Reshaping a nanobody against a DUF971 protein

An arginine, long, charged and rich in hydrogen-bond donors, sat in a loop near the end of the target, a DUF971 family protein from Ilumatobacter (the sequence may be just one domain of it).

The target: MSAGDVVGIEVERDSHMAVTFDDDVTVRYGVGELRLACPCATCVGRRNAGESVSPAVERGELVSITDAALAGAFGINLDWSDGHRTGIYAWTYLREAFDTGRLGTAA

The starting nanobody (VHH): EVQLVESGGGLVQTGDSLRLSCAASGSISSPLVMAWFRQAPGKQRELVARVLLSDPTMYADFAKVRFTISRDTAKQTVYLQMSSLRPEDTAVYYCAVLFIDVDYWGQGTQVTVSS

Here is the predicted structure of the unmutated complex.
């Protein structure tokens, strides 16, 4: 059963984004883990090279969501307090990461 | 590339405690998950416990009461404290570090719990 559609989104800028999928699963994604899991080409490249995606998050510093905008029907673009703004998080990306235990917790 | 080395396994008696350690070497930046898995002979590998960067530990049902996972980020080390061990806990215990794009696994440490 595909459960890629989203029926609810809640952003707590300094804490998490909660996403409710159309199968009534709600997943809470922490801001730090979202920042480290940014899917943009720059962040993918840094992870593949073993480089830091966000030194601030690694130091335990808060990196907040400063803006959030829907990207069509497919996902959400998140802007971050460290100036990073290139990540578009597809809902399927977020759901698969939860299903495989890499990102998010059931609310 | 991350290399993981488990230690702390061994032969113990029912009711004993053990602390397993997993030390990461090499360049480890920005892992999402650090976890322990186990595999008993003839069984599939199963999750024991995991810790996320930003929040809570998650335990398999069999581990919720008896096992505690913890993390020392300064030492790049994750621990599994096991108490009240039972013969059914006999398995090879594996440390895992999961990134969104790639996973790393240790070679495993044997835990054997005798009657």
């Amino acid at each position: 059963m595909s459960a890629g559609d989203v029926v609810g989104i809640e952003v707590e800028r300094d804490s998490h984004m909660a996403v409710t999928f159309d199968d009534d699963v709600t997943v809470r994604y922490g801001v730090g883990e979202l920042r480290l899991a940014c899917p943009c080409a720059t962040c993918v490249g840094r992870r593949n090279a073993g480089e830091s995606v966000s030194p601030a998050v690694e130091r335990g510093e808060l990196v907040s969501i400063t803006d959030a905008a829907l990207a069509g029907a497919f996902g959400i673009n998140l802007d971050w307090s460290d100036g990073h703004r290139t990540g578009i998080y597809a809902w399927t990306y977020l759901r698969e990461a939860f299903d495989t235990g890499r990102l998010g917790t059931a609310a | 590339e991350v290399q993981l080395v488990e230690s702390g396994g061994g032969l113990v008696q029912t009711g004993d405690s053990l602390r397993l350690s997993c030390a990461a070497s090499g360049s480890i930046s920005s892992p999402l998950v650090m976890a322990w898995f186990r595999q008993a002979p003839g069984k599939q590998r199963e999750l024991v416990a995991r810790v996320l960067l930003s929040d809570p530990t998650m335990y398999a049902d069999f581990a919720k009461v008896r096992f505690t996972i913890s993390r020392d980020t300064a030492k790049q080390t994750v621990y599994l404290q096991m108490s009240s061990l039972r013969p059914e806990d006999t398995a090879v215990y594996y440390c895992a570090v999961l990134f969104i794009d790639v996973d790393y696994w240790g070679q495993g440490t044997q835990v054997t719990v005798s009657s």

Structures and outcomes alike were in silico predictions from a model, not measurements. A script made each swap in the binder, always on the running best, and each variant was compared with that design. Numbering ran sequentially along each chain, not by an antibody scheme.

1. The first swap was I100→L in CDR3. The starting design had no reliable placement on the target, so I100 had no known partners. The calculation disfavored the variant. Moving the side chain's branch point left the binding mode unresolved.

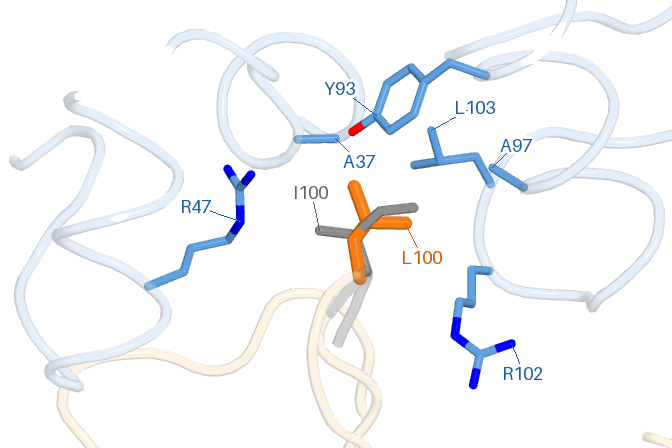
I100→L near target A37, R47, Y93 and L103, with the old side chain gray, the new one orange and target residues blue. Dashes in these pictures mark polar contacts in a single prediction; only those that persist from model to model count as bonds in the text.

2. L32→F/F99→T added an aromatic ring to CDR1 and removed one from CDR3, where neither old residue had assignable contacts. The pair was disfavored. The binder remained unplaced, and the two effects could not be separated.

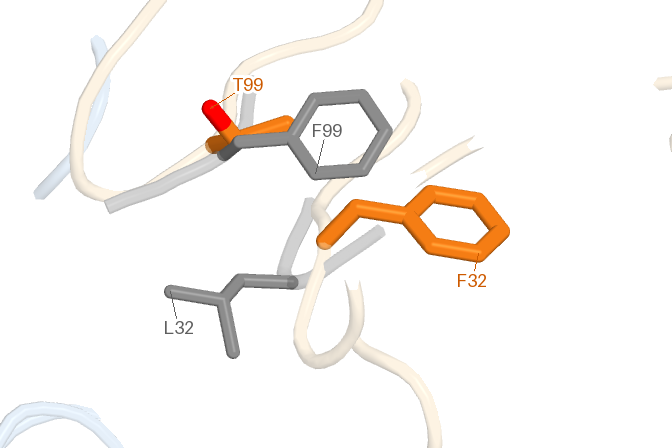
L32→F/F99→T, with no target residue close enough to draw.

3. D101→L replaced a CDR3 acid, its partners likewise unknown, with a hydrophobic residue. This was disfavored by the calculation, and no trustworthy pose emerged to explain why.

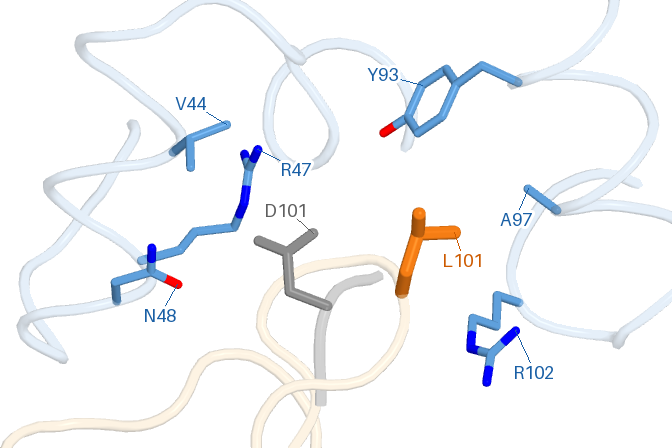
D101→L near target R47, N48 and R102.

4. L32→A trimmed the CDR1 leucine, still without defined contacts, to a methyl group. The calculation preferred the starting design. The variant's position on the target stayed uncertain.

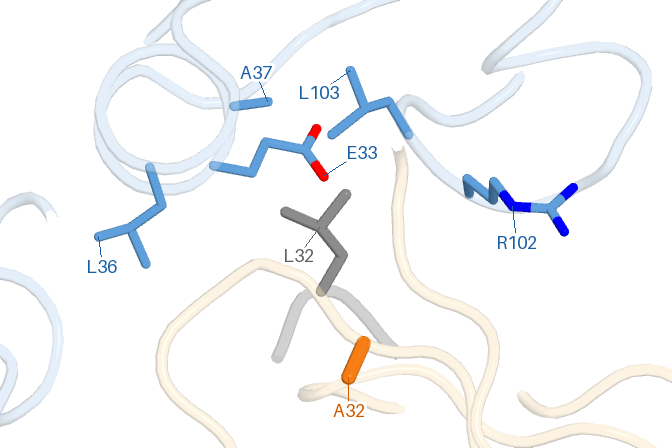
L32→A near target E33, L36 and L103.

5. S30→N put an amide in place of a CDR1 hydroxyl with no established partners. The variant was favored and became the running best. A pose now emerged: N30 lay against target R47, S52 and V53, and hydrogen-bonded to the backbone of E51 and V53, while its own backbone bonded to target E58. An amide reaches farther than serine and both donates and accepts hydrogen bonds, which probably let it fasten onto this loop.

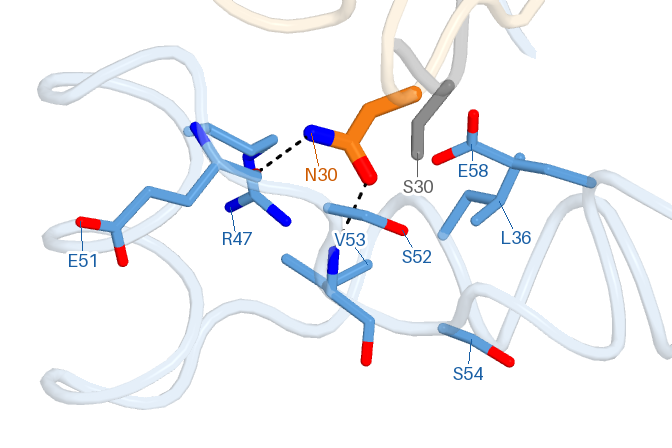
S30→N among target R47, E51, S52, V53 and E58.

6. N30→Y exchanged that amide, with its bonds to target E51 and V53, for a phenol. The calculation disfavored it. The pose became unreliable again, perhaps because a large ring could not reproduce the close backbone pairing.

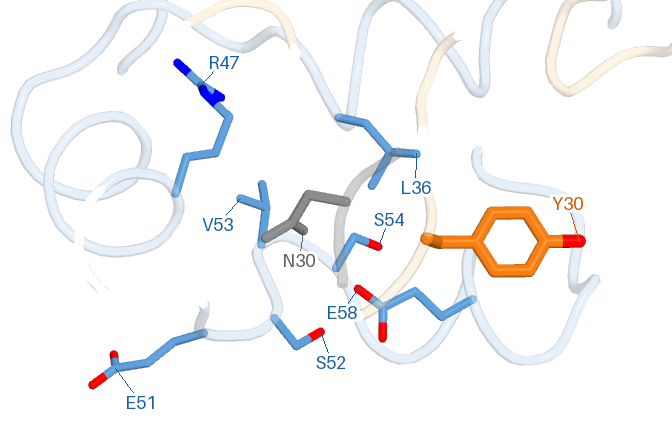
N30→Y among target R47, E51, S52 and V53.

7. Next came P56→V/D103→T. P56 in CDR2 had no consistent contact, while D103 in CDR3 formed a salt bridge with target R102. The pair was strongly favored and carried forward. T103 hydrogen-bonded to that arginine, and V56 grazed target T105. In CDR2, L52 gained contact with T105, and L53 and the S54 backbone engaged target E33, although binder L32 lost target A37. Removing proline may have let CDR2 settle, but neither swap was tested alone.

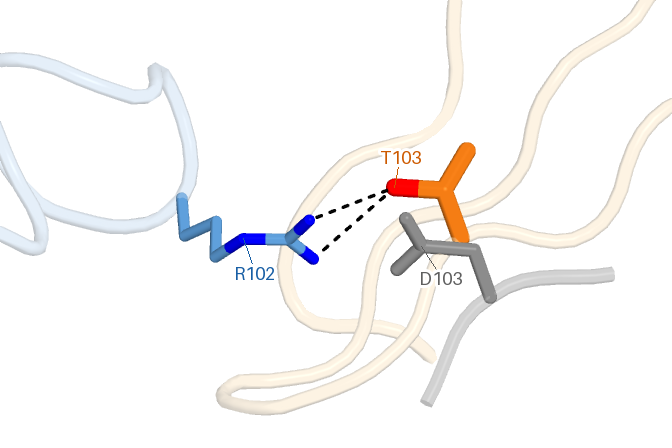
D103→T beside target R102.

8. I100→V removed one carbon from a side chain now nestled among target A37, R47, Y93 and L103. The calculation disfavored this heavily. No dependable pose survived, suggesting that this largely hydrophobic pocket needed isoleucine's full shape.

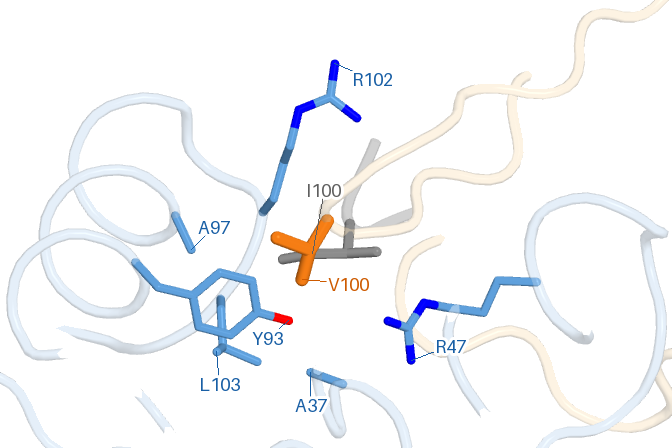
I100→V among target A37, R47, Y93 and L103.

9. In I28→L/V102→T, the CDR1 isoleucine had rested on target G50 and E51, and the CDR3 valine's backbone had bonded to target R102. The variant was disfavored. T102 kept that bond, but L28 found no lasting partner, and binder L53 and S54 lost contacts with target E33. Those losses might explain the result, though neither swap could be singled out.

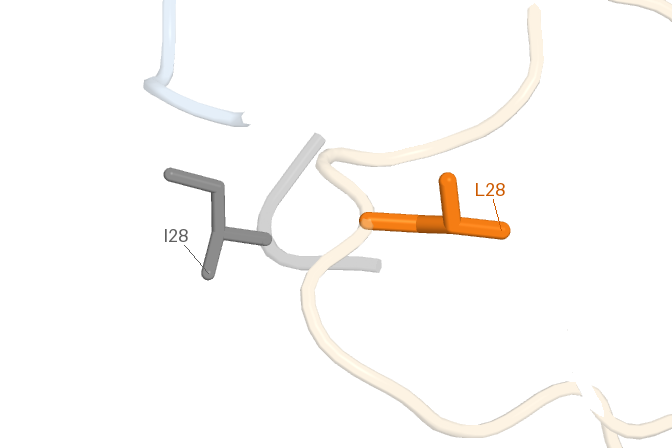
I28→L, with no target residue close enough to draw.

10. P31→M replaced a CDR1 proline that made no regular contact with the target. It was favored by a wide margin and joined the running best. M31 only brushed target L36, while binder S29 gained packing on target S52. So little new contact hardly explained the gain; the loop may have sat better without proline's backbone constraint.

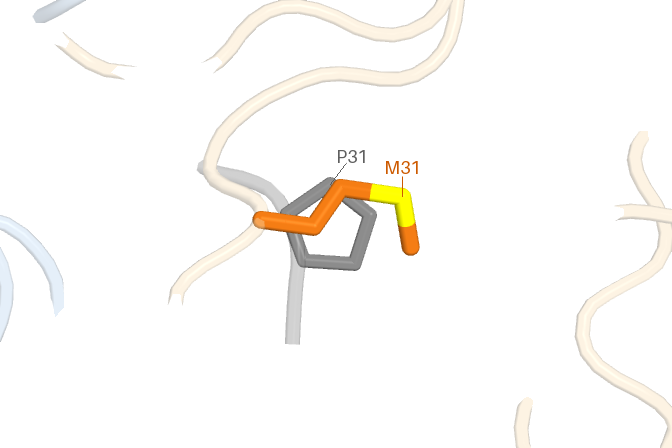
P31→M, with no target residue close enough to draw.

11. L32→S put a small polar group where leucine had packed against target E33, L36 and L103. The calculation came down strongly against it. The binder could no longer be placed with confidence, plausibly because serine could not cover the two target leucines.

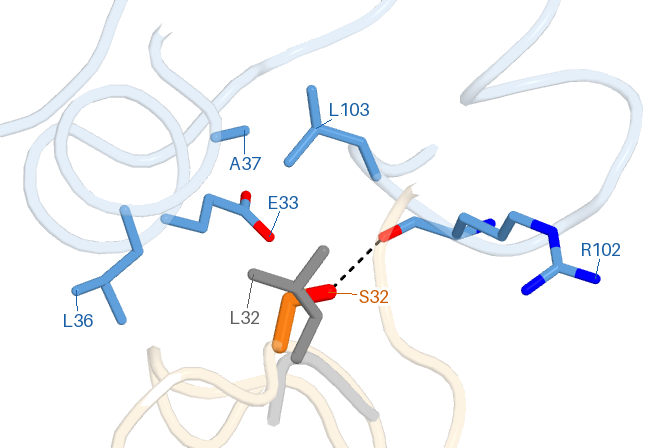
L32→S near target E33, L36 and L103.

12. I100→L returned, this time with isoleucine seated against target A37, R47, Y93 and L103. It was sharply disfavored, and the pose dissolved. Leucine matches isoleucine in size and is similarly hydrophobic, so the position of the branch apparently mattered.

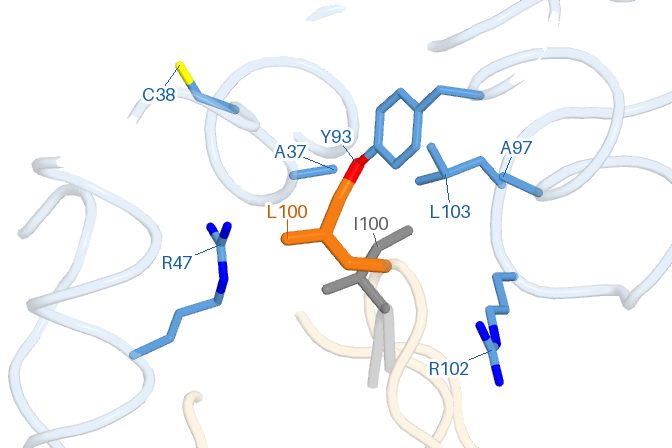
I100→L among target A37, R47, Y93 and L103.

13. I100→W offered the same four target residues the largest side chain. This was also strongly disfavored by the calculation. No credible pose remained, and the rigid indole was probably too bulky for the pocket.

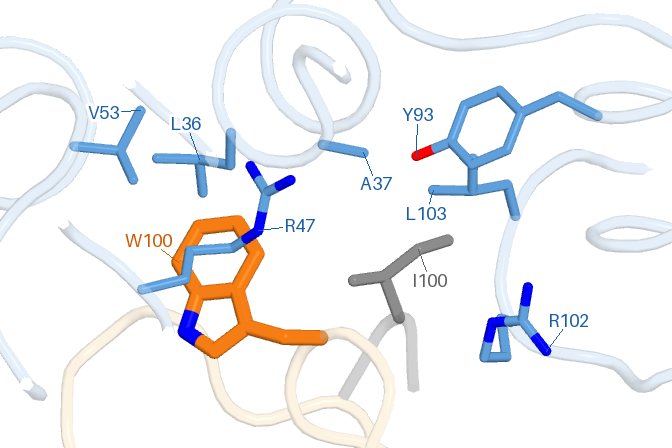
I100→W near target A37, R47, Y93 and L103.

14. L53→W/L98→A changed two leucines. In CDR2, L53 had packed on target E33 and L36, its backbone bonding to E33; in CDR3, L98 had leaned on target R102. The calculation disfavored the combination. W53 lay against target G32, L36 and V57, the backbone bonds from positions 53 and 54 to E33 vanished, and A98 scarcely reached R102. Either loss could have outweighed the ring's new packing.

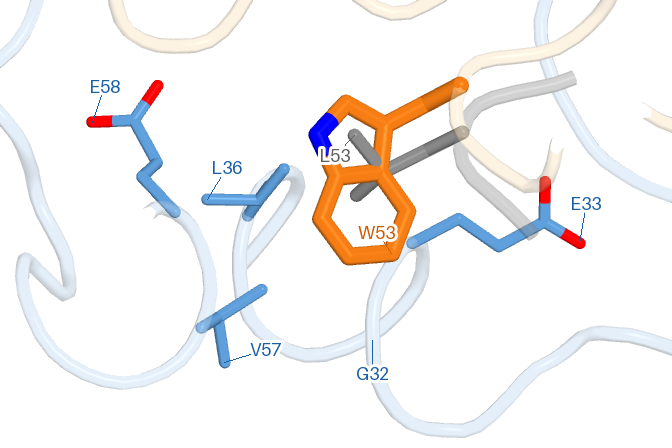
L53→W near target G32, E33, L36 and V57.

15. N30→W/I100→F placed aromatics at both the asparagine bonded to target E51 and V53 and the isoleucine beside target A37 and Y93. The variant was heavily disfavored and had no reliable pose. Each position had already fared poorly with another ring, so both swaps may have contributed.

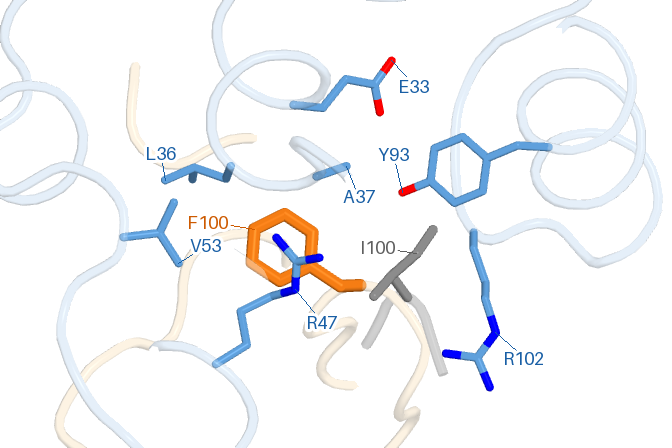
I100→F near target A37, R47 and Y93.

16. V33→D/L53→H made two hydrophobic residues polar. V33 in CDR1 had packed on target R102, and L53 on target E33 and L36. The calculation strongly disfavored the pair, and the placement became uncertain. An acid near arginine might look attractive, but burying polar groups costs them their water, a possible penalty at either position.

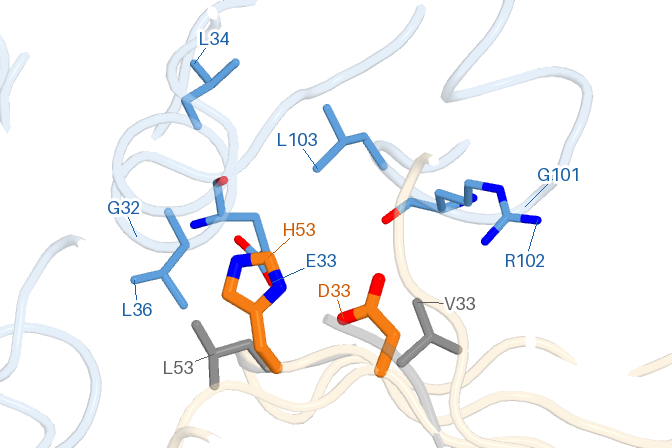
L53→H/V33→D near target E33, L36 and R102.

17. D101→K reversed the charge of a residue that only skimmed target N48 and R102. It was disfavored by a large margin, leaving no dependable pose. Such slight contacts explained little. Since leucine had also been disfavored here, the negative charge may have mattered near target R47 and R102.

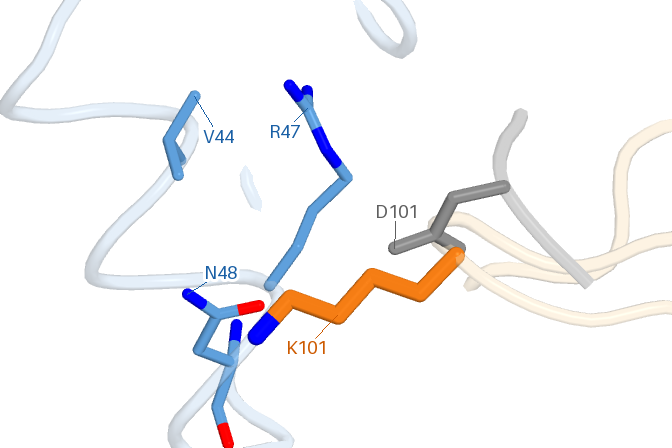
D101→K near target V44, R47 and N48.

18. S29→N lengthened a CDR1 residue that had rested on target S52. The calculation rated it about even, so the running best kept serine. N29 packed on target E51 and S52 and bonded to the G50 backbone, while binder R50 gained bonds to the backbone of target G101 and G104. Perhaps these merely replaced bonds to water.

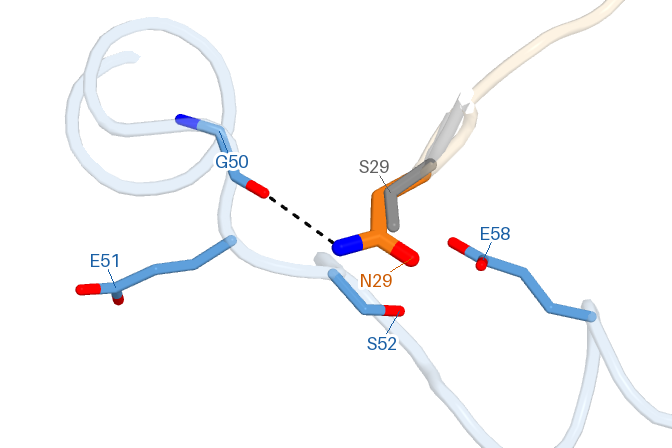
S29→N beside target G50, E51 and S52.

19. I100→M tried a flexible, unbranched chain against target A37, R47, Y93 and L103. The variant was strongly disfavored. The binder shifted and M100 held no stable contact. Binder R50 gained a bond to the target G101 backbone, but N30 lost target S52, and V102 lost its backbone bond to target R102. Isoleucine's particular shape had seemingly helped position the whole interface.

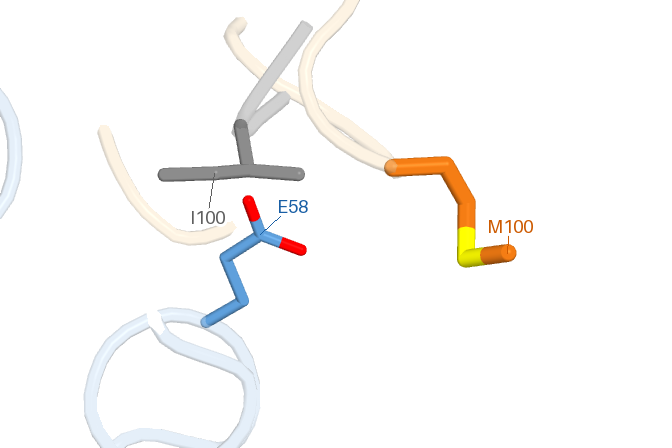
I100→M, with the old binder laid onto the new pose and target E58 drawn.

The best design overall came from variant 10 and carried S30→N/P31→M/P56→V/D103→T. The calculation favored it greatly over the start, and its predicted interface was confident.

Its sequence: EVQLVESGGGLVQTGDSLRLSCAASGSISNMLVMAWFRQAPGKQRELVARVLLSDVTMYADFAKVRFTISRDTAKQTVYLQMSSLRPEDTAVYYCAVLFIDVTYWGQGTQVTVSS

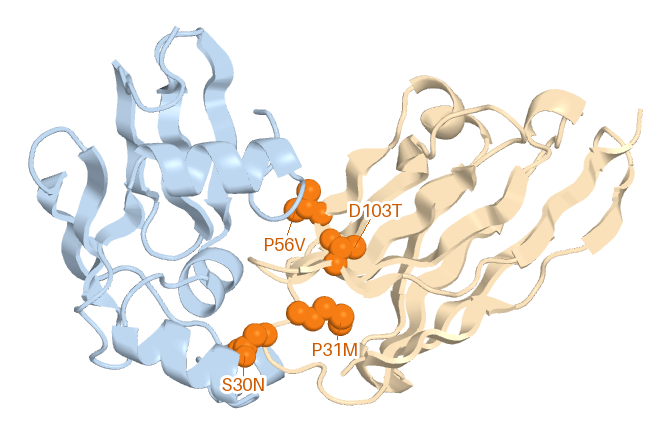
The final complex, with the target pale blue, the binder pale orange and side chains that differ from the start as orange spheres.

What did this target want from a binder? Above all, the predictions favored isoleucine at binder position 100, against target A37, R47, Y93 and L103, and asparagine at 30, bonded to the backbone of the target's E51–V53 loop. They favored leucine at 32, covering target L36 and L103, and methionine over proline at 31.

Target R102 was held by packing from binder V33 and L98, backbone bonds from F99 and V102, and a hydrogen bond from T103, so a salt bridge from position 103 was dispensable. In CDR2, L53 and S54 engaged target E33, while V56 and M58 rested on target T105. Support for the side chains at 33, 53, 56, 98 and 103 came only from paired swaps.

The predictions argued against smaller, larger or differently branched residues at 100, aromatic rings at 30, small residues at 32, and leucine or lysine in place of D101. They rewarded a close fit, and extra bulk or extra hydrogen bonds did not by themselves improve predicted binding.